The surface this minibinder covers on the Fic family protein from Haploplasma is built around an exposed β-strand. A leucine projects from the loop just beyond that strand, and neighbouring loops and helices add backbone groups and several positively charged side chains.

Target sequence: MEKDLLEMHKNHLKNLMHEKRITDISFFNECFLPAYTYDAVSLEGKSKIPYEEVKKLIKYGEIARFDKREQKEVLNHVNCYNQILKWTSAKKDLTEDMIKDLHEMLMKDILVGGVYRNVNIQILGAIHQPPDYIKVYDRMKKLFSDQDLDNMNYFDKGIYLHAMIAKIHPFLDGNGRLTRLILNFYLIKSGHIPITIPLDSRTEYFNAIDIFKEQKDIMPLKLFIKNMLNKRYEELIDELEVEC

Starting binder, 66 residues: MEEEKWWIIDVENINLLSPEELREVERKGRKQSEELMSKFRAKGWSAEFSIEQLGDKPVFVIIFRR

Predicted starting complex, target first:
């Protein structure tokens, strides 16, 4: 069996954390959450709030000088991320109803969330378009009742659910952020660290999703996620080694 | 009774666009919609491209009426 770079990085980071007496993921949460939230709302064009102000918003709550909708996008994402952490700690697996609950939380005070779309959508500039809204309920139901899903390891399950929900496009808004929350849920359940997708990786990321939508080939997306995860492992390992 | 159907044209980053950028994406949205609008008009529908509000978010829509 060929050695897996992801597993090597995962074990290397675990060993460094043990050596440094860092006992839990809370350390990464405090450093990660502002970056993840900033990237999530920026990638989807939901906020112009600068990164340093996102940090303040997460710590102190709403700030009068910023647009209320943009702040709700930020804070709702934070609440969603904290919710997936609670679910992973409680050793839960995601159900279709939990996905709807997560979407309702994501859309709180912005749009009616947790309800599949009842209109058709075209995505501007996209080659592949979402299915007719009439098919959404059945496709989501089939996705979560698929026996092959239950046989996937958590890493592959997270990537597959991300890709399939992106393809179905079940909600009016928030589909992209929702799929990335689902991905991080399963990365954490698989024993990995969560990742973020910054704006400068946007083109490669969306191209990988488009390949899946057109050709049903998930490997470009899987390789993209592996590369992002390996890059983050390298950054954290370097940071911990230098701190000596 | 008249029938009405809606298609939403989803534009990434729409909330971040300048007025000039918004005009450009509107032009592109109208162009991308031409085939669908023509198909419906051939079936006797009127077709109107407009900008509407969905919550706090502007959206491009095509409204078909018969």
């Amino acid at each position: 069996m060929e050695k897996d770079l992801l597993e090597m990085h995962k074990n290397h980071l675990k060993n460094l954390m043990h050596e440094k007496r860092i006992t839990d993921i809370s350390f990464f949460n405090e450093c990660f959450l502002p970056a993840y939230t900033y990237d999530a709302v920026s990638l989807e064009g939901k906020s112009k709030i600068p990164y340093e102000e996102v940090k303040k918003l997460i710590k102190y709550g709403e700030i009068a000088r910023f647009d209320k909708r943009e702040q709700k996008e930020v804070l709702n994402h934070v609440n969603c991320y904290n919710q997936i952490l609670k679910w992973t700690s409680a050793k839960k697996d995601l159900t279709e109803d939990m996905i709807k609950d997560l979407h309702e939380m994501l859309m709180k005070d912005i749009l009616v969330g947790g309800v599949y779309r009842n209109v058709n959508i075209q995505i501007l500039g996209a080659i592949h378009q979402p299915p007719d809204y009439i098919k959404v309920y059945d496709r989501m139901k089939k996705l979560f009742s698929d026996q092959d899903l239950d046989n996937m390891n958590y890493f592959d399950k997270g990537i597959y659910l991300h890709a399939m929900i992106a393809k179905i496009h079940p909600f009016l808004d928030g589909n992209g952020r929702l799929t990335r929350l689902i991905l991080n849920f399963y990365l954490i359940k698989s024993g990995h660290i969560p990742i973020t997708i910054p704006l400068d990786s946007r083109t490669e990321y969306f191209n990988a999703i488009d390949i899946f939508k057109e050709q049903k080939d998930i490997m470009p997306l899987k390789l993209f996620i592996k590369n992002m995860l390996n890059k983050r492992y390298e950054e954290l390992i370097d940071e911990l080694e230098v701190e000596c | 009774m008249e029938e009405e159907k809606w298609w939403i044209i989803d534009v990434e980053n729409i909330n971040l666009l300048s007025p000039e950028e918004l005009r450009e994406v509107e032009r592109k949205g109208r162009k991308q919609s031409e085939e669908l609008m023509s198909k419906f008009r051939a079936k006797g529908w009127s077709a109107e491209f407009s900008i509407e509000q969905l919550g706090d978010k502007p959206v491009f829509v095509i409204i078909f009426r018969r």

The binder's first strand pairs with the target's, with backbone hydrogen bonds running from binder I8 and D10 to target N120, Q122 and L124. The loop that follows reaches toward target G45 and K48, and the binder's first helix lies against target L124.

Each trial makes one replacement in the reference, meaning the best design so far. All structures and outcomes here are computed rather than measured, so however plausible they look, they remain predictions.

## Trial 1: Q32W

Binder Q32, in the first helix, rests against target L124 and hydrogen-bonds to the backbone of I123 and G125. What happens with tryptophan here?

Prediction: Q32W is expected to be about as strong a binder as the reference, and is not kept. W32 gives up those contacts and leans on target Q122, while binder W6 picks up target V119 and N120. The gains and losses may cancel.

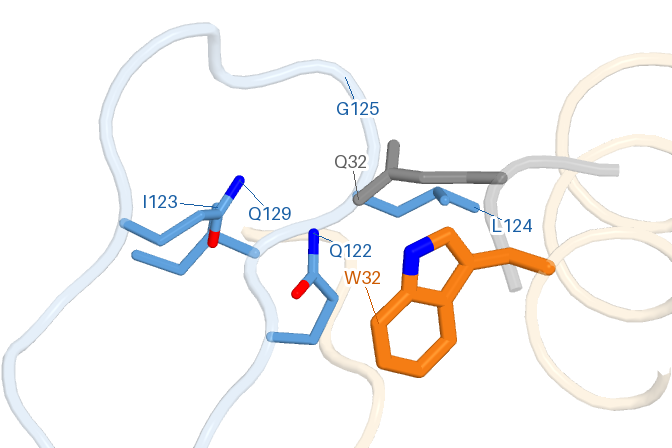
Q32W beside target Q122, I123, L124 and G125, with the old side chain gray, the new one orange and target residues blue. Dashes in these pictures mark polar contacts in a single prediction; the description keeps to bonds found in a majority of the models.

## Trial 2: L16S

In the loop after the first strand, binder L16 touches target S47 and K48, and its backbone hydrogen-bonds to K48. How does a small, polar serine fare?

Prediction: Expected binding is essentially unchanged, and the reference stands. S16 only grazes target G45, while binder W6 gains contacts with target V119 and N120. Leucine's bulk seems dispensable here.

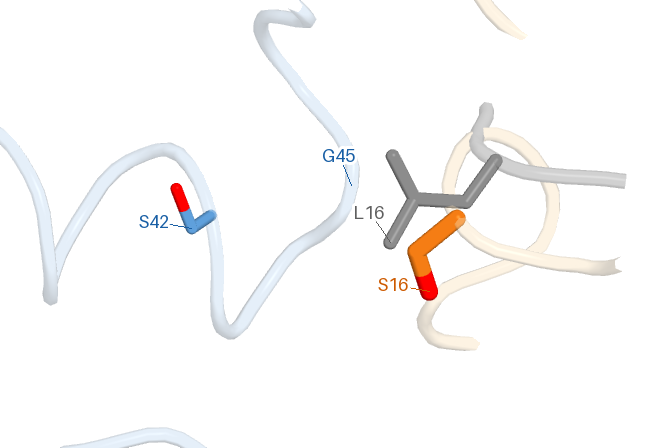
L16S near target S42 and G45, with the old binder laid onto the new pose.

## Trial 3: I9M

Binder I9 sits in the first strand, against target Q122 and L124. What does methionine, also hydrophobic but unbranched, do in its place?

Prediction: I9M is expected to be a weaker binder, so I9 stays. The variant cannot be placed reliably on the target, leaving its contacts unknown. Isoleucine's β-branched shape favours strands and may help hold this one in position.

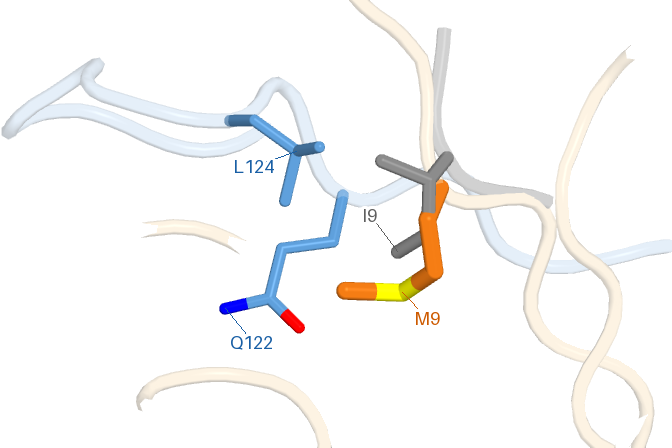
I9M with target Q122 and L124.

## Trial 4: L16M

Back in the binder's loop, L16 lies along target S47 and K48. What if it becomes a more flexible methionine?

Prediction: A comparable binder is expected, and L16M is set aside. M16 still touches target K48 and trades S47 for G45, which suggests that the loop can accommodate another side chain of similar size.

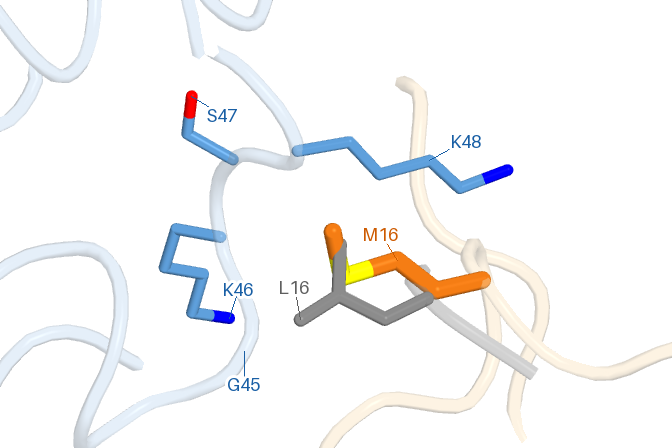
L16M alongside target G45, K46, S47 and K48.

## Trial 5: E12K

Binder E12, in the same loop, forms a salt bridge with target R202. What follows from reversing its charge with lysine?

Prediction: E12K is expected to be neither a stronger nor a weaker binder, so the reference holds. The salt bridge disappears, and K12 just brushes target F206. The bridge probably contributes little overall, as is common for charge pairs that compete with water.

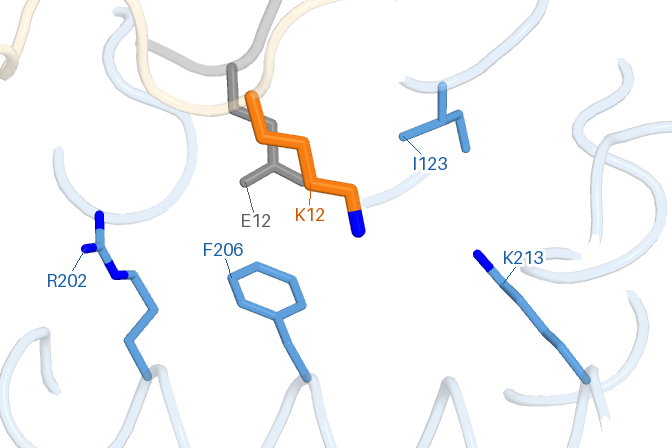
E12K with target I123, R202, F206 and K213.

## Trial 6: I9Q

Binder I9 meets both the polar Q122 and the nonpolar L124 of the target. How does glutamine suit this strand position?

Prediction: The expected result is a weaker binder, and I9Q is dropped. Again the modelled placement is too uncertain to read contacts from. Both a polar and a nonpolar replacement fall short, hinting that isoleucine's shape matters beyond its hydrophobicity.

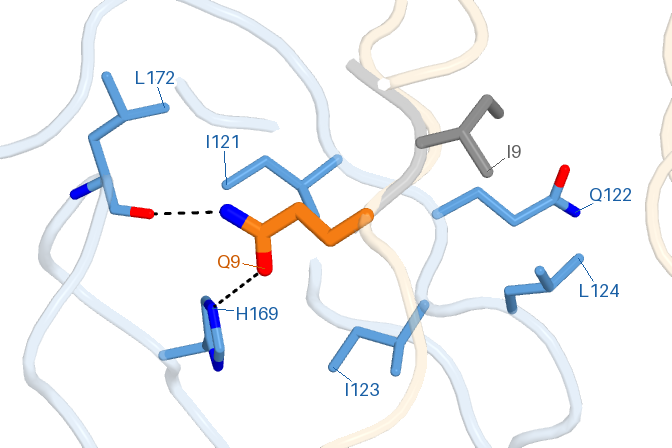
I9Q among target I121, Q122, I123 and L124.

## Trial 7: Q32E

From the helix, binder Q32 touches target L124 and bonds to the backbone on either side. What changes with glutamate, similar in shape but negatively charged?

Prediction: Little changes in expected binding, and Q32 remains. E32 keeps target L124 and the bond to G125, loses the bond to I123, and adds one from its backbone to target Q122. The similar shape may preserve enough of the fit.

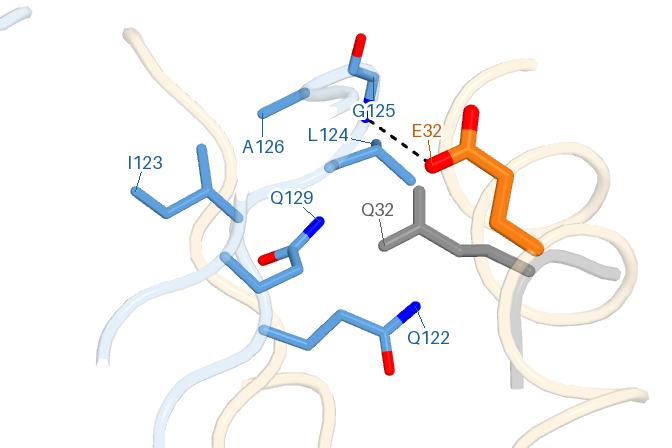
Q32E next to target Q122, I123, L124 and G125.

## Trial 8: I8S

Binder I8 pairs its backbone with target N120 and Q122, while its side chain rests on V119. What is the effect of serine at this point in the strand?

Prediction: I8S is expected to be a much weaker binder and is discarded. No dependable bound arrangement emerges. Serine has the same backbone groups to offer, so the likely costs are lost hydrophobic contact with target V119 and a lower tendency to form a strand.

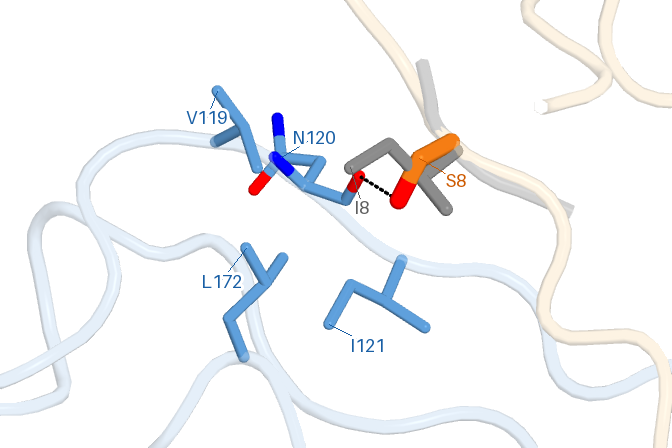
I8S with target V119, N120, I121 and L172.

## Trial 9: L16A

The reference still has L16 in its loop, touching target S47 and K48. What comes of trimming it to alanine?

Prediction: A weaker binder is expected, so L16 stays. The variant's position on the target is uncertain, and contacts cannot explain the result. Lost bulk alone is an unlikely cause, since serine is tolerated.

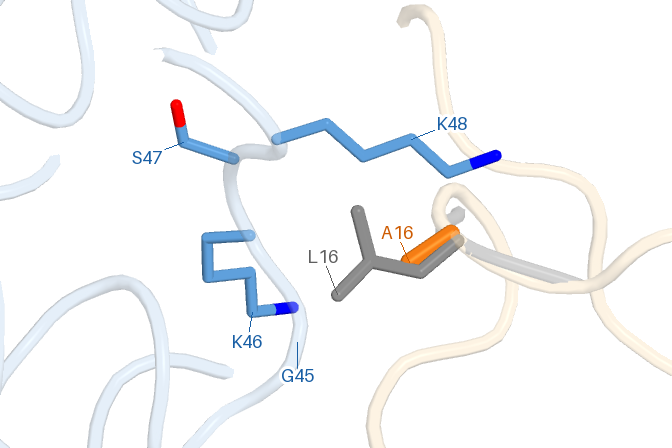
L16A near target G45, K46, S47 and K48, with the variant laid onto the earlier design's pose.

## Trial 10: K57Q

Binder K57, in the third strand, sits close to another positive charge, target K46. What does a neutral glutamine do here?

Prediction: K57Q is expected to bind about as well as the reference and is not carried forward. The like-charge pairing goes, and Q57 hydrogen-bonds to target R69. The original repulsion may be mild, since flexible lysines can turn away from each other.

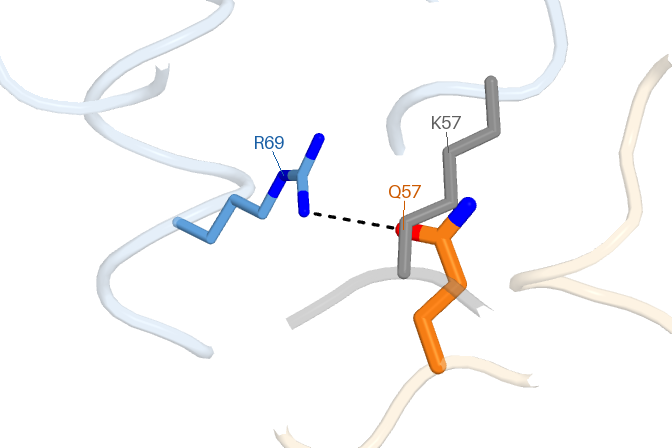
K57Q and target R69, with the old binder laid onto the new pose.

## Trial 11: E12G

Binder E12 links the loop to target R202 through its salt bridge. What happens when glycine removes the side chain altogether?

Prediction: E12G is expected to be a much stronger binder, and it becomes the reference. G12 makes no lasting contact with the target, but binder N13 gains a hydrogen bond to the backbone of target S42. Binder W6 also engages target V119 and N120, though it does so in some neutral trials too.

Lysine also removes the salt bridge and brings no benefit, so the likelier explanation is glycine's backbone freedom, which may let the loop settle more comfortably against the target.

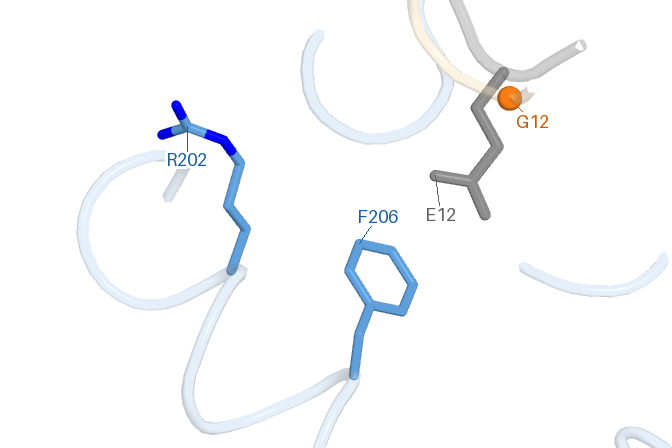
E12G with target R202 and F206.

## Trial 12: Q32Y

In the new reference, binder Q32 touches target L124 and hydrogen-bonds to Q122 and the backbone of G125. How does tyrosine fare in this helix position?

Prediction: This variant is expected to be a much weaker binder, and Q32 is retained. Y32 engages target Q122 but lets go of L124 and G125. Binder I9 and V25 also lose target L124, and binder N13 loses its bond to target S42.

The ring may disturb the fit around L124. Size alone cannot be the reason, because the larger tryptophan is tolerated in the starting design, although that design lacks G12.

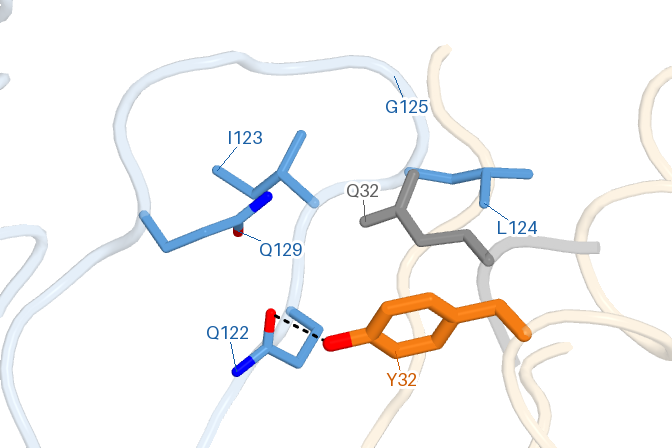
Q32Y beside target Q122, I123, L124 and G125.

## Trial 13: W7Y

Binder W7, in the first strand, lies across target N120 and Q122. What is the effect of tyrosine, a smaller aromatic with a hydroxyl group?

Prediction: W7Y is expected to be a stronger binder and joins E12G in the reference. Y7 keeps both contacts and adds a hydrogen bond to target N120, while binder D56 gains a salt bridge with target K46. Tyrosine plausibly suits these two amide side chains by offering both a flat face and a polar partner.

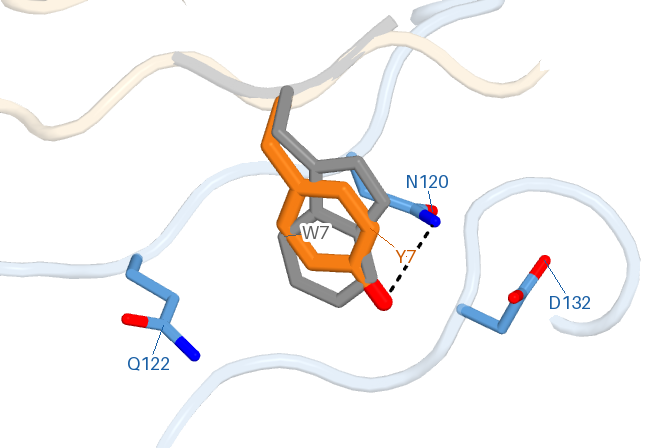
W7Y with target N120, Q122 and D132.

## Trial 14: D10Y

At the end of the first strand, binder D10 pairs its backbone with target Q122 and L124. What if it carries a tyrosine ring instead?

Prediction: A weaker binder is expected from D10Y, so the reference is unchanged. Y10 preserves the pairing, touches target I121 and bonds to the backbone of L172. However, binder V11 loses target L124, and binder N13 loses its bonds to target S42 and L43. Making room for the ring may cost the loop more than the new contacts repay.

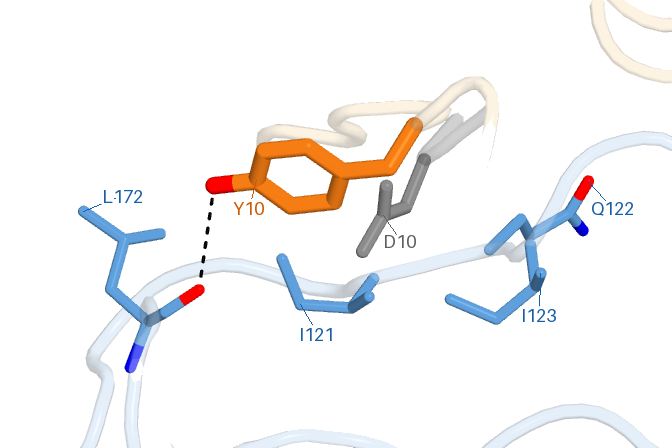
D10Y among target I121, Q122, I123 and L172.

## Trial 15: Y7L

Binder Y7 covers target N120 and Q122 and hydrogen-bonds to N120. How does a nonaromatic leucine compare at this strand position?

Prediction: Y7L is expected to be a much weaker binder, and Y7 stays. L7 touches the same residues but cannot form the side-chain hydrogen bond. Tryptophan lacks that bond too, so the size of the drop suggests that the aromatic face also matters.

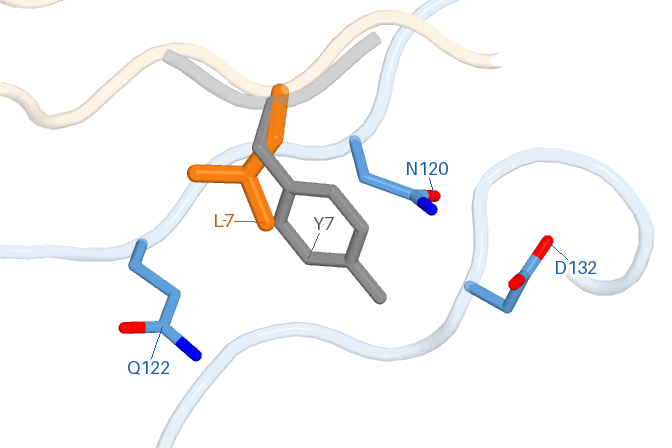
Y7L with target N120, Q122 and D132.

## Trial 16: V25S

Binder V25, in the first helix, makes only glancing contact with target L124. What does serine do here?

Prediction: The outcome is expected to be a much weaker binder, and V25S is not kept. S25 still skims target L124, but binder I9 loses that residue and binder D56 loses its salt bridge with target K46. The direct contact explains little; valine may instead support the binder's own packing, which positions the helix and strand.

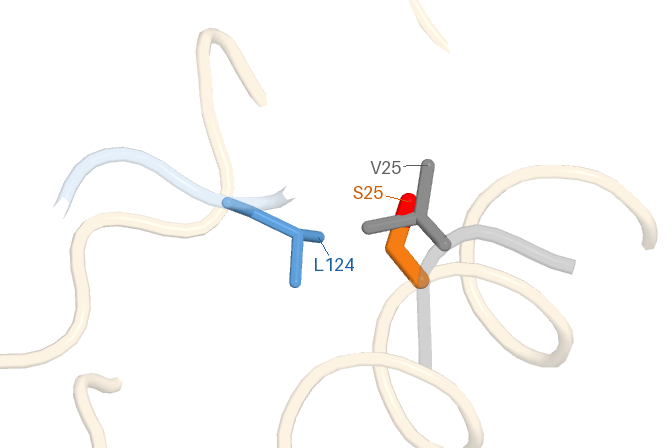
V25S and target L124.

## What this target wants

The best design overall carries E12G and W7Y, and is expected to be a much stronger binder than the start. Its interface is modelled with confidence.

Final sequence: MEEEKWYIIDVGNINLLSPEELREVERKGRKQSEELMSKFRAKGWSAEFSIEQLGDKPVFVIIFRR

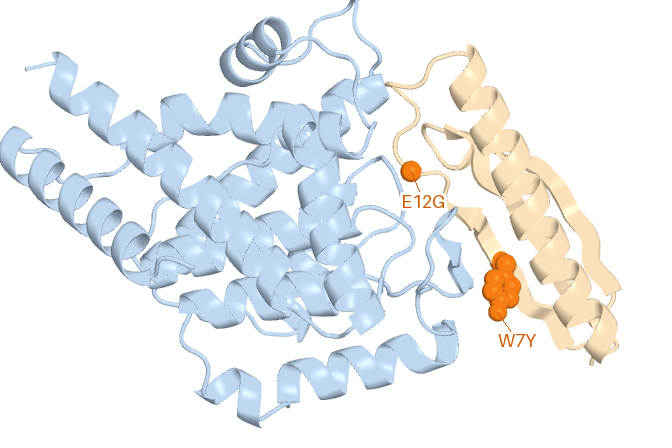
The whole final complex, with the target pale blue, the binder pale orange and the replacements W7Y and E12G marked by orange spheres.

The predictions favour a binder strand, spanning positions 6 to 10, that pairs with the target from N120 to L124. Tyrosine does best of the residues tried at binder position 7, apparently by combining a ring with a hydrogen bond. Isoleucine is preferred at 8, against target V119, and at 9, where it joins binder V11, K28 and Q32 around target L124. Valine is favoured over serine at 25, despite its slight contact.

In the binder's loop, the predictions favour glycine at 12 over a salt bridge, with N13 bonding to the backbone of target S42 and L43. In the starting design, binder position 16 accepts serine or methionine, 32 accepts glutamate or tryptophan, and 57 accepts glutamine, all without predicted gain.

The replacements to avoid, on these predictions, are leucine at 7, serine at 8 or 25, methionine or glutamine at 9, and alanine at 16. Tyrosine at 10 or 32 is also disfavoured: each makes contacts of its own while the binder loses others at target L124 and S42.